# Two helices on an integrase core domain: what the interface rewards

The target is an integrase core domain-containing protein from *Phenylobacterium* sp. The binder is a 74-residue minibinder.

Target sequence: MKPDCPGGVVQVDTVFITLAPGRAIKHFTADDPVARWTVAKAAKRATAAAASLFLDKVLAEMPFPVTGIQVDGGSEFKAEFEEACQAKGLALYELPPKSPQLNGAVERCNGVWRYEFYGVYDLPANVEALNPLLDSFQHLYNHHRPHGALAGMTPARYLARLQASVTPPSHMS

Starting binder sequence: MEFDESKLNESEKDIVEFALKAAKKIKSSEIIDIAGKIILHEFAKTQKDEDAEKSLKYMKRYFYKEVEKIMKSQ

Here is the predicted structure of the unmutated complex.
Amino acid sequence: MKPDCPGGVVQVDTVFITLAPGRAIKHFTADDPVARWTVAKAAKRATAAAASLFLDKVLAEMPFPVTGIQVDGGSEFKAEFEEACQAKGLALYELPPKSPQLNGAVERCNGVWRYEFYGVYDLPANVEALNPLLDSFQHLYNHHRPHGALAGMTPARYLARLQASVTPPSHMS
Amino acid sequence: MEFDESKLNESEKDIVEFALKAAKKIKSSEIIDIAGKIILHEFAKTQKDEDAEKSLKYMKRYFYKEVEKIMKSQ
């Protein structure tokens, strides 16, 4: 689903990252296809409880209201995750199998994480040390990285432009 | 030489300040060095200006000077 505004359908996915033999982590990625805003978190395992904690990070850090979440049918997006979405009033969209065209924004975002972050730096496998470094890259991605999909703008600049052009009337005439 | 923060623009300061948050959380010289590499490498990728080398120099000085303060506080 391609939403009209930021936060309407945030794409969420889990990526398996091998840092070295015997050194692997799970990377949760959220991508807003309108603003190209990302939120991410490394975890040791991709459980439904871990995905629910990641949802809390997404809602806290995306700079716009999030109303819909899109996931694949992964087990981490069941149980506690479904309950969290329901409790928070979020629409939860589960992709049908083999639907790559519906997941393109988060897949492109995953490519950036794989090849520009995990593939470049000598990162620790300890997620408590990894996540502050991941948070730095996330900040650079959203505020300082030019995106071709945004005509060379950063997600932050593009979002500011969208919000300026859509000004809700405060005292309806 | 003493660092002058006025040499950095808002974007450069934001980059360095956010990486310092990571340094404050971990306080490990190894992790701090990785944080510094991330900011310098990512900034260099976005810059094609002749002044980019100067900006990187000031950003690096600012980052490691602040790291020194962080490591001394413990």
């Amino acid at each position: 689903m391609k939403p009209d505004c930021p936060g309407g359908v945030v794409q969420v996915d889990t990526v398996f990252i091998t840092l070295a033999p015997g050194r692997a982590i799970k990377h949760f990625t959220a991508d807003d296809p309108v603003a190209r805003w990302t939120v991410a978190k490394a975890a040791k395992r991709a459980t439904a409880a871990a995905a629910s904690l990641f949802l809390d990070k997404v809602l806290a850090e995306m700079p716009f209201p999030v109303t819909g979440i899109q996931v694949d049918g992964g087990s981490e997006f069941k149980a506690e995750f479904e309950e969290a979405c329901q409790a928070k009033g979020l629409a939860l969209y589960e992709l049908p199998p083999k639907s790559p065209q519906l997941n393109g924004a988060v897949e492109r975002c995953n490519g950036v994480w794989r090849y520009e972050f995990y593939g470049v730096y000598d990162l620790p496998a300890n997620v408590e040390a990894l996540n502050p470094l991941l948070d730095s890259f996330q900040h650079l991605y959203n505020h300082h990285r030019p995106h071709g999909a945004l005509a060379g703008m950063t997600p932050a600049r593009y979002l500011a432009r969208l919000q300026a052009s859509v000004t809700p009337p405060s005292h309806m005439s | 030489m003493e660092f002058d923060e006025s040499k950095l623009n808002e974007s450069e300061k934001d980059i360095v300040e956010f990486a310092l948050k990571a340094a404050k959380k971990i306080k490990s010289s190894e992790i701090i060095d990785i944080a510094g590499k991330i900011i310098l490498h990512e900034f260099a990728k976005t810059q094609k200006d002749e002044d980019a080398e100067k900006s990187l120099k000031y950003m690096k000085r600012y980052f490691y000077k602040e790291v020194e303060k962080i490591m001394k506080s413990q």

## The site

The binder lays two helices against a mostly greasy patch of the target. Leu133, Phe137 and Leu140 supply much of the grease, with Pro124, Ala129 and Pro132 at one end and Pro146 at the other. Polar features are mixed in: Glu116, Tyr121, Asp135, Ser136, His139 and His144.

In the starting design, the binder's first helix runs Ser11, Asp14, Ile15, Phe18, Ala22 and Lys25 along the target's His144, Leu140, His139 and Pro132. Asp14 hydrogen-bonds to both histidines. The second helix sets Ile31, Ile34 and Ile38 against Leu133 and its neighbors, while Lys45 forms a salt bridge with Glu116. Binder Glu42 hydrogen-bonds to Tyr121 and touches Phe137 and Leu140, but sits close to Glu116, which carries the same charge.

Structures and outcomes alike are computed by a prediction model, not measured, and real binding may differ. Each round below starts from the best design so far.

## Glu42 and the face of the first helix

The first round made one replacement, Glu42 to Thr, on the second helix. On a quick pass, it seems to hurt predicted binding relative to the starting design. Glu42 had bonded to the target's Tyr121 and rested against Phe137 and Leu140; Thr42 kept only Leu140. Binder His41 picked up a hydrogen bond to Tyr121, which evidently did not make up the difference. The shorter Thr probably gives up more at Tyr121 and Phe137 than it gains by removing a negative charge near Glu116. The starting design stayed in place.

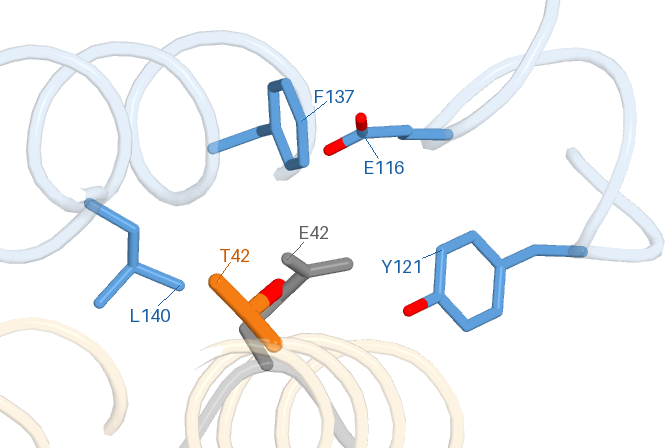
Glu42 to Thr, with the old side chain in gray, the new one in orange and the target's Glu116, Tyr121, Phe137 and Leu140 in blue. Dashes in these pictures mark polar contacts in a single prediction; the text counts only contacts that most of the models share.

The next round paired Phe18 to His with Ala22 to Met, both on the first helix. Together they likely favor complex formation, by the model's prediction, compared with the starting design. Phe18 had lain against the target's Asp135, Ser136 and His139; His18 let go of Asp135 but gained a hydrogen bond to Ser136. Met22 stayed on Pro132, where Ala22 had been. A polar ring suits the mixed surface around Ser136, and a longer Met offers more grease to Pro132, but the round cannot say which replacement mattered. Both were carried forward.

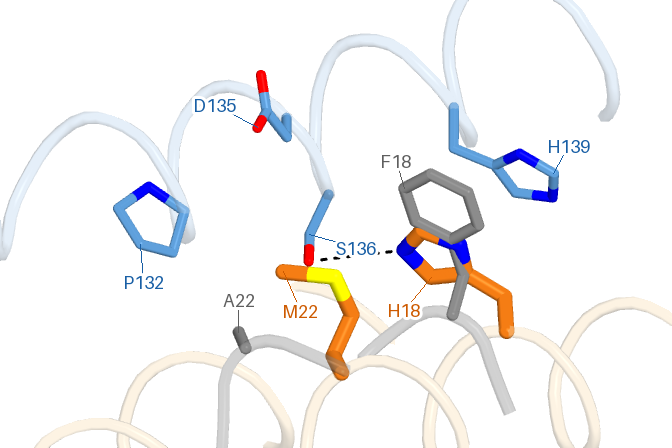
Phe18 to His and Ala22 to Met, beside the target's Pro132, Asp135, Ser136 and His139.

## Glu30 and Lys37, at the margin

Glu30 to Gln and Lys37 to Gln came next, both on the second helix. A note on this pair: it greatly weakens predicted affinity for the target, measured against the best design so far. Neither original side chain had a steady contact with the target. Gln30 had none either, and Gln37 only grazed Tyr121. The contacts do not explain so large a drop.

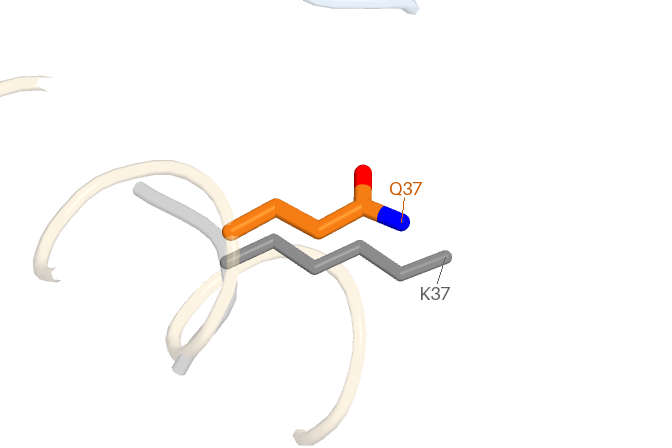
Lys37 to Gln, with no target residue close enough to be drawn.

Lys37 to Gln was then tried alone. The modeled complex suggests that this replacement, versus the best design so far, loosens binding to the target, though by less than the pair did. Gln37 touched nothing steadily, just like Lys37. The one recorded change was elsewhere: binder Ile39 lost its contact with the target's Leu140. The replacement removes a positive charge, but whether that is the cause cannot be read from the contacts. Lys37 stayed.

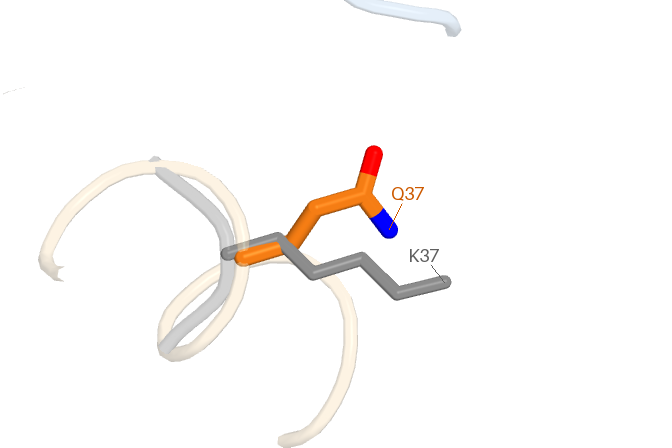
Lys37 to Gln on its own, again with no target residue near enough to be drawn.

## The polar anchors, Asp14 and Glu42

Asp14 to Asn on the first helix was combined with Glu42 to Ser on the second. If both are made, the binder is predicted to bind the target far worse than the best design so far. Asp14 had hydrogen bonds to the target's His139 and His144, and Glu42 had its bond to Tyr121. The model could not settle on a reliable placement for the new binder, so there are no new contacts to compare. Asn lacks the negative charge of Asp and Ser is much shorter than Glu, so both anchors may have weakened, but the two effects cannot be separated. Neither was kept.

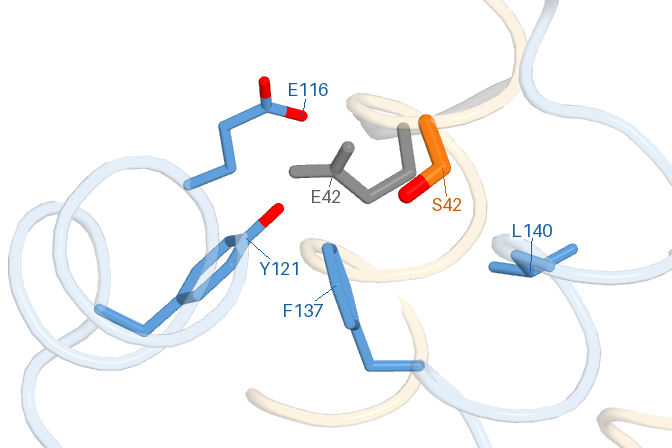
Glu42 to Ser, with the target's Glu116, Tyr121, Phe137 and Leu140.

## Ile34 and Ile15, one on each helix

Ile34 to Val trimmed a single carbon from the second helix. After this replacement, the binder is predicted to hold on to the target far more loosely than the best design so far does. Ile34 rested against the target's Leu133, and so did Val34. The likeliest reading is that the smaller side chain fills the space beside Leu133 less well, although the contact list alone would not have foretold such a large loss. Ile34 stayed.

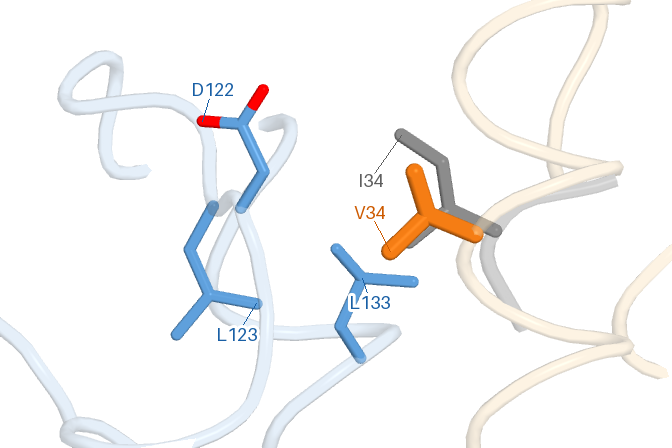
Ile34 to Val, near the target's Asp122, Leu123 and Leu133.

Ile15 to Met changed the first helix where it meets the target's Leu140 and His144. On a quick pass, it seems to help predicted binding compared with the best design so far. Met15 touched the same two residues as Ile15, while a few contacts elsewhere were lost, including those of binder His18 and Ile39 with Ser136. The gain therefore does not show up in the contact list. Met is longer and more flexible, and may simply settle better against Leu140 and His144. It was carried forward.

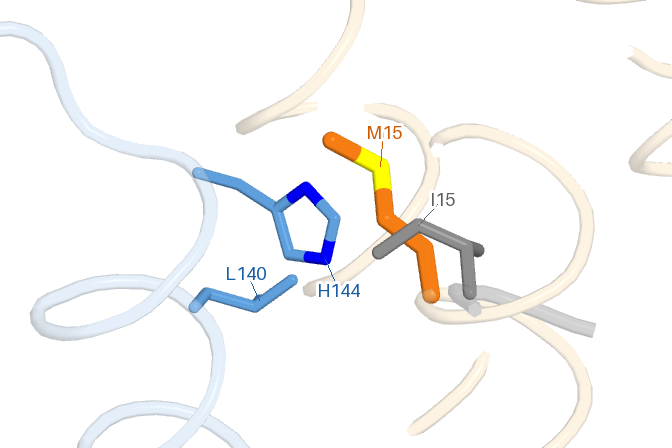
Ile15 to Met, against the target's Leu140 and His144.

## Back to the anchors, then Ala35

Asp14 to Leu and Glu42 to Asp were made together. The pair likely disfavors complex formation, and strongly, in the model's prediction against the best design so far. Leu14 cannot replace the hydrogen bonds from Asp14 to the target's His139 and His144. Asp42 keeps the charge of Glu42 on a shorter side chain. Once more the predicted placement was too uncertain to read new contacts from, and the blame cannot be divided. The best design was unchanged.

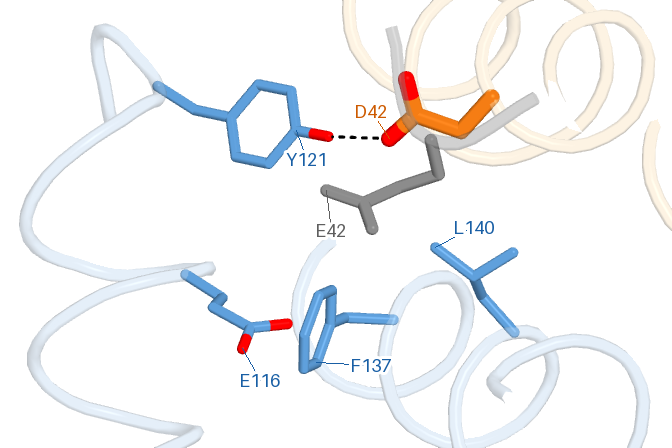
Glu42 to Asp, with the target's Glu116, Tyr121, Phe137 and Leu140.

Glu30 to Gln returned, this time with Ala35 to Leu, both on the second helix. A note on this pair: it improves predicted affinity for the target over the best design so far. Gln30 still had no steady contact. Ala35 had only skimmed the target's Leu133, whereas Leu35 rested firmly against it, and binder Met22 gained a contact with Ser136. Added grease facing Leu133 is a plausible source of the gain, though the pair was never split. Both replacements were carried forward.

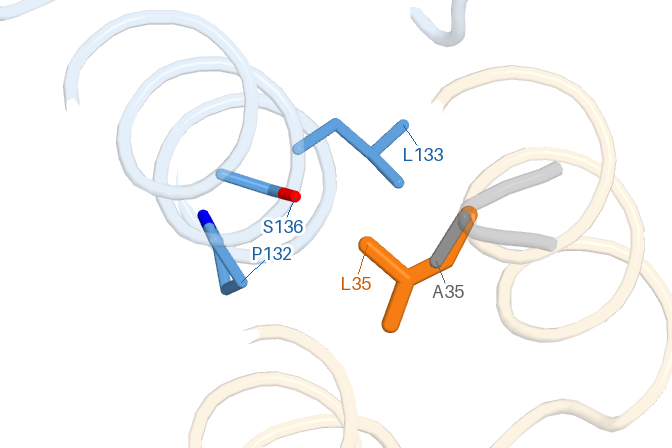
Ala35 to Leu, near the target's Pro132, Leu133 and Ser136.

## Glu42 again, and the inner face of the first helix

Ile34 to Val was paired with Glu42 to Lys. The modeled complex suggests that the two, versus the best design so far, loosen binding to the target by a wide margin. Val34 still met Leu133. Lys42 reached Leu140, His144 and Arg145 and hydrogen-bonded to the backbone of His144, but the bond to Tyr121 and the contact with Phe137 were gone. So was the salt bridge between binder Lys45 and the target's Glu116. Removing the like charge beside Glu116 did not rescue the design, and Ile34 to Val had already scored far worse alone, so Lys42 cannot be judged separately. Neither was kept.

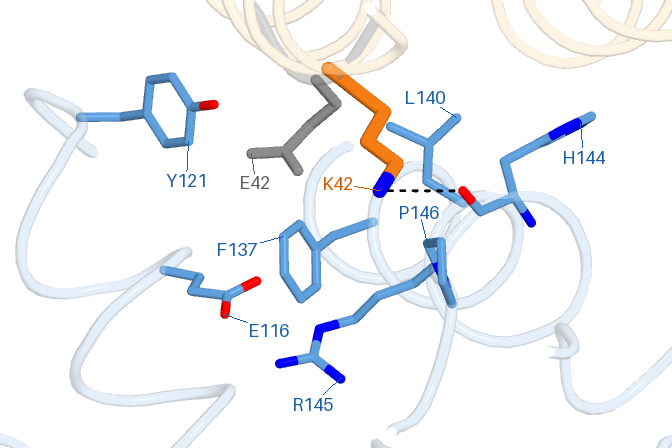
Glu42 to Lys, among the target's Glu116, Tyr121, Phe137, Leu140, His144, Arg145 and Pro146.

Ala19 to Leu and Lys25 to Ile both added grease to the first helix. If they are made, the binder is predicted to bind the target far worse than the best design so far. Ala19 had lightly brushed the target's Ser136, and Lys25 had done the same to Pro132 and Asp135. Leu19 now met Leu140 and Ile25 met Leu133, but the whole binder had shifted to a different placement. Bulkier, greasier side chains may not fit the original arrangement, though the round does not show which one caused the shift. Ala19 and Lys25 stayed.

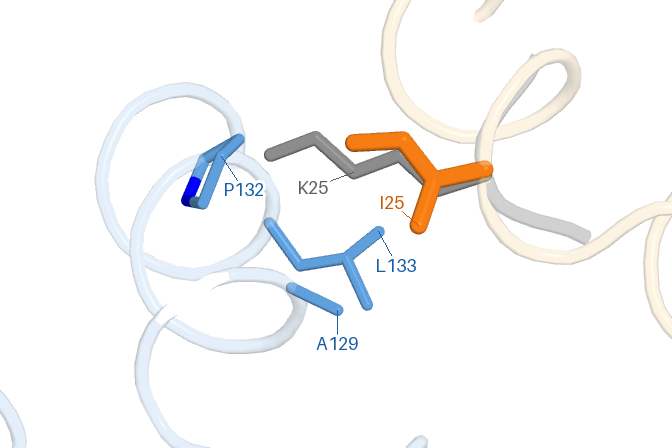
Lys25 to Ile, with the old binder laid onto the new placement and the target's Ala129, Pro132 and Leu133 shown.

## His18 and His41, the two histidines

His18 to Met on the first helix was joined by His41 to Arg on the second. After these replacements, the binder is predicted to hold on to the target more loosely than the best design so far does. Met18 kept the contact with His139, and Arg41 covered Val120 as well as Tyr121. Yet binder Glu42 lost its hydrogen bond to Tyr121, and Met22 lost Ser136. Arg41 may be disturbing the polar arrangement around Tyr121, but either replacement could be responsible. Both histidines stayed.

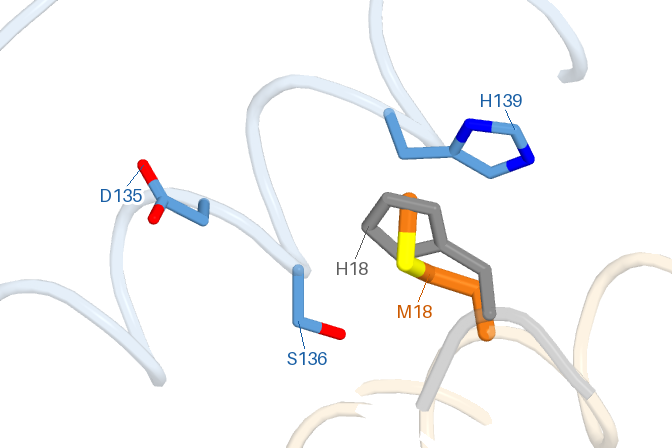
His18 to Met, beside the target's Asp135, Ser136 and His139.

## The greasy contacts revisited

Met15 to Thr was combined with Leu35 to Phe. On a quick pass, the pair seems to hurt predicted binding badly relative to the best design so far. Thr15 exchanged the greasy contacts with Leu140 and His144 for a hydrogen bond to His144. Phe35 touched Leu133 and Ser136, while binder Ile31 lost Leu133 and Lys45 lost its salt bridge with Glu116. A small polar side chain beside Leu140 and a bulky ring beside Leu133 are both plausible problems, and they were not tested apart. Met15 and Leu35 stayed.

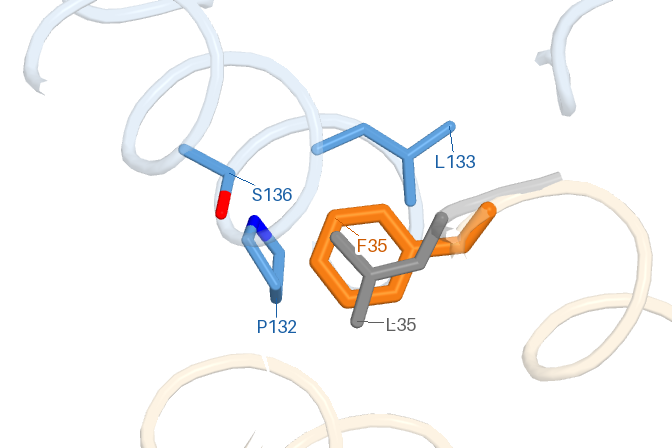
Leu35 to Phe, near the target's Pro132, Leu133 and Ser136.

Asp14 to Leu came back alongside Ile31 to Phe. Together they likely disfavor complex formation, again strongly, in the model's prediction against the best design so far. Asp14 had been bonded to His139 and His144, and Ile31 had nestled among Pro124, Ala129 and Leu133. No dependable placement emerged for the new binder. Losing a charged, hydrogen-bonding side chain beside two histidines is a likely cost, but the larger Phe31 could also be at fault. Neither was kept.

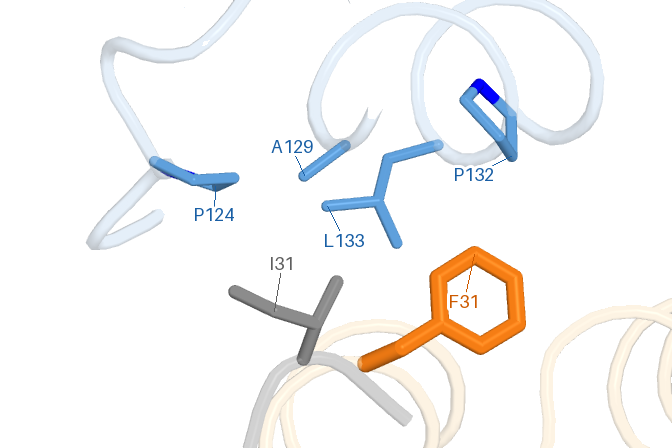
Ile31 to Phe, with the target's Pro124, Ala129, Pro132 and Leu133.

## The second helix around Tyr121

Lys37 to Tyr was made with Glu42 to Pro. A note on this pair: it greatly weakens predicted affinity for the target compared with the best design so far. Tyr37 did gain contact with Tyr121. Pro42 kept only Leu140, losing the Tyr121 bond and Phe137, and the salt bridge from binder Lys45 to Glu116 went too. Proline fits poorly within a helix, so Pro42 is a reasonable suspect, though Tyr37 was not tested alone. Lys37 and Glu42 stayed.

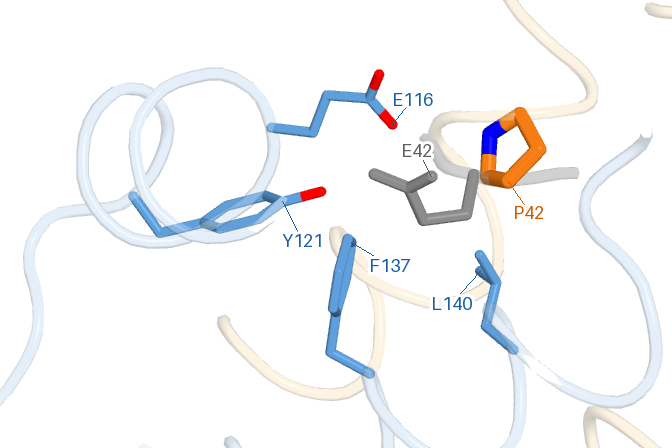
Glu42 to Pro, with the target's Glu116, Tyr121, Phe137 and Leu140.

His41 to Arg then returned with Glu42 to Asp. The modeled complex suggests that the pair, versus the best design so far, loosens binding to the target by a wide margin. Arg41 again spread over Val120 and Tyr121. Asp42 held on to Leu140 but lost both the hydrogen bond to Tyr121 and the contact with Phe137. Asp has the same charge as Glu, so its shorter reach is the likelier problem at position 42, with Arg41's share unknown. Neither was carried forward.

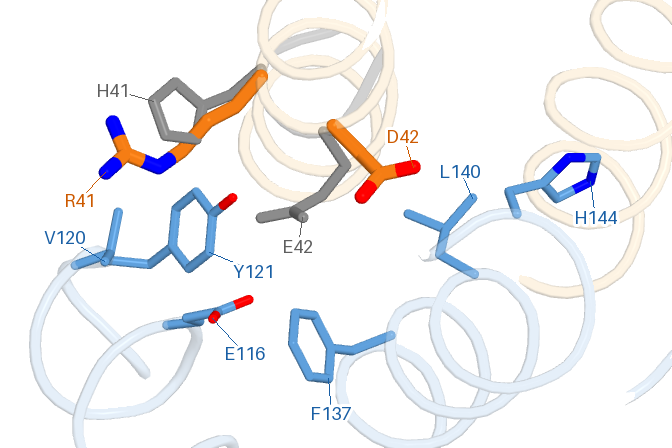
His41 to Arg and Glu42 to Asp, among the target's Glu116, Val120, Tyr121, Phe137, Leu140 and His144.

## The best design

The overall best is the design that came out of the round with Gln30 and Leu35. It carries Ile15 to Met, Phe18 to His, Ala22 to Met, Glu30 to Gln and Ala35 to Leu, and is predicted to bind far better than the starting design.

Final binder sequence: MEFDESKLNESEKDMVEHALKMAKKIKSSQIIDILGKIILHEFAKTQKDEDAEKSLKYMKRYFYKEVEKIMKSQ

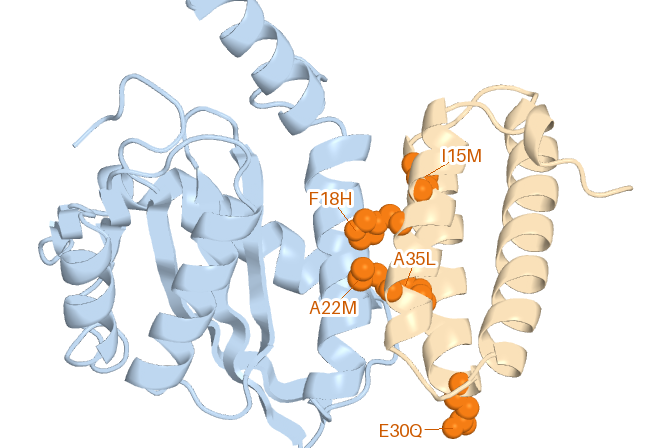
The whole final complex, with the target in pale blue, the binder in pale orange and the side chains that differ from the start as orange spheres.

## What this target wants from a binder

The predictions favor a greasy second helix against Leu133. Ile34 is the clearest case, since losing one carbon there was costly by itself. Leu at position 35 came with a gain, while Phe there came with a loss, each time in company. Ile31 is best left alone, as its swap to Phe was tried only beside a change at Asp14.

On the first helix, they favor Met at position 15, facing Leu140 and His144. His18 and Met22 improved the design as a pair, near Ser136 and Pro132. Extra grease at positions 19 and 25 came with a shifted placement and is better avoided.

Two acidic side chains look like anchors. Keep Asp14 by His139 and His144: Asn and Leu both appeared in failing pairs, although never alone. Keep Glu42 for Tyr121 and Phe137, despite the nearby Glu116. Thr was worse alone, and Ser, Asp, Lys and Pro all appeared in pairs that did far worse. Lys45 is worth keeping as the salt-bridge partner of Glu116.

Finally, a position without contacts is not always free to change. Lys37 to Gln hurt the prediction by itself, for reasons the contacts leave open, whereas Gln30 was part of both a losing pair and a winning one.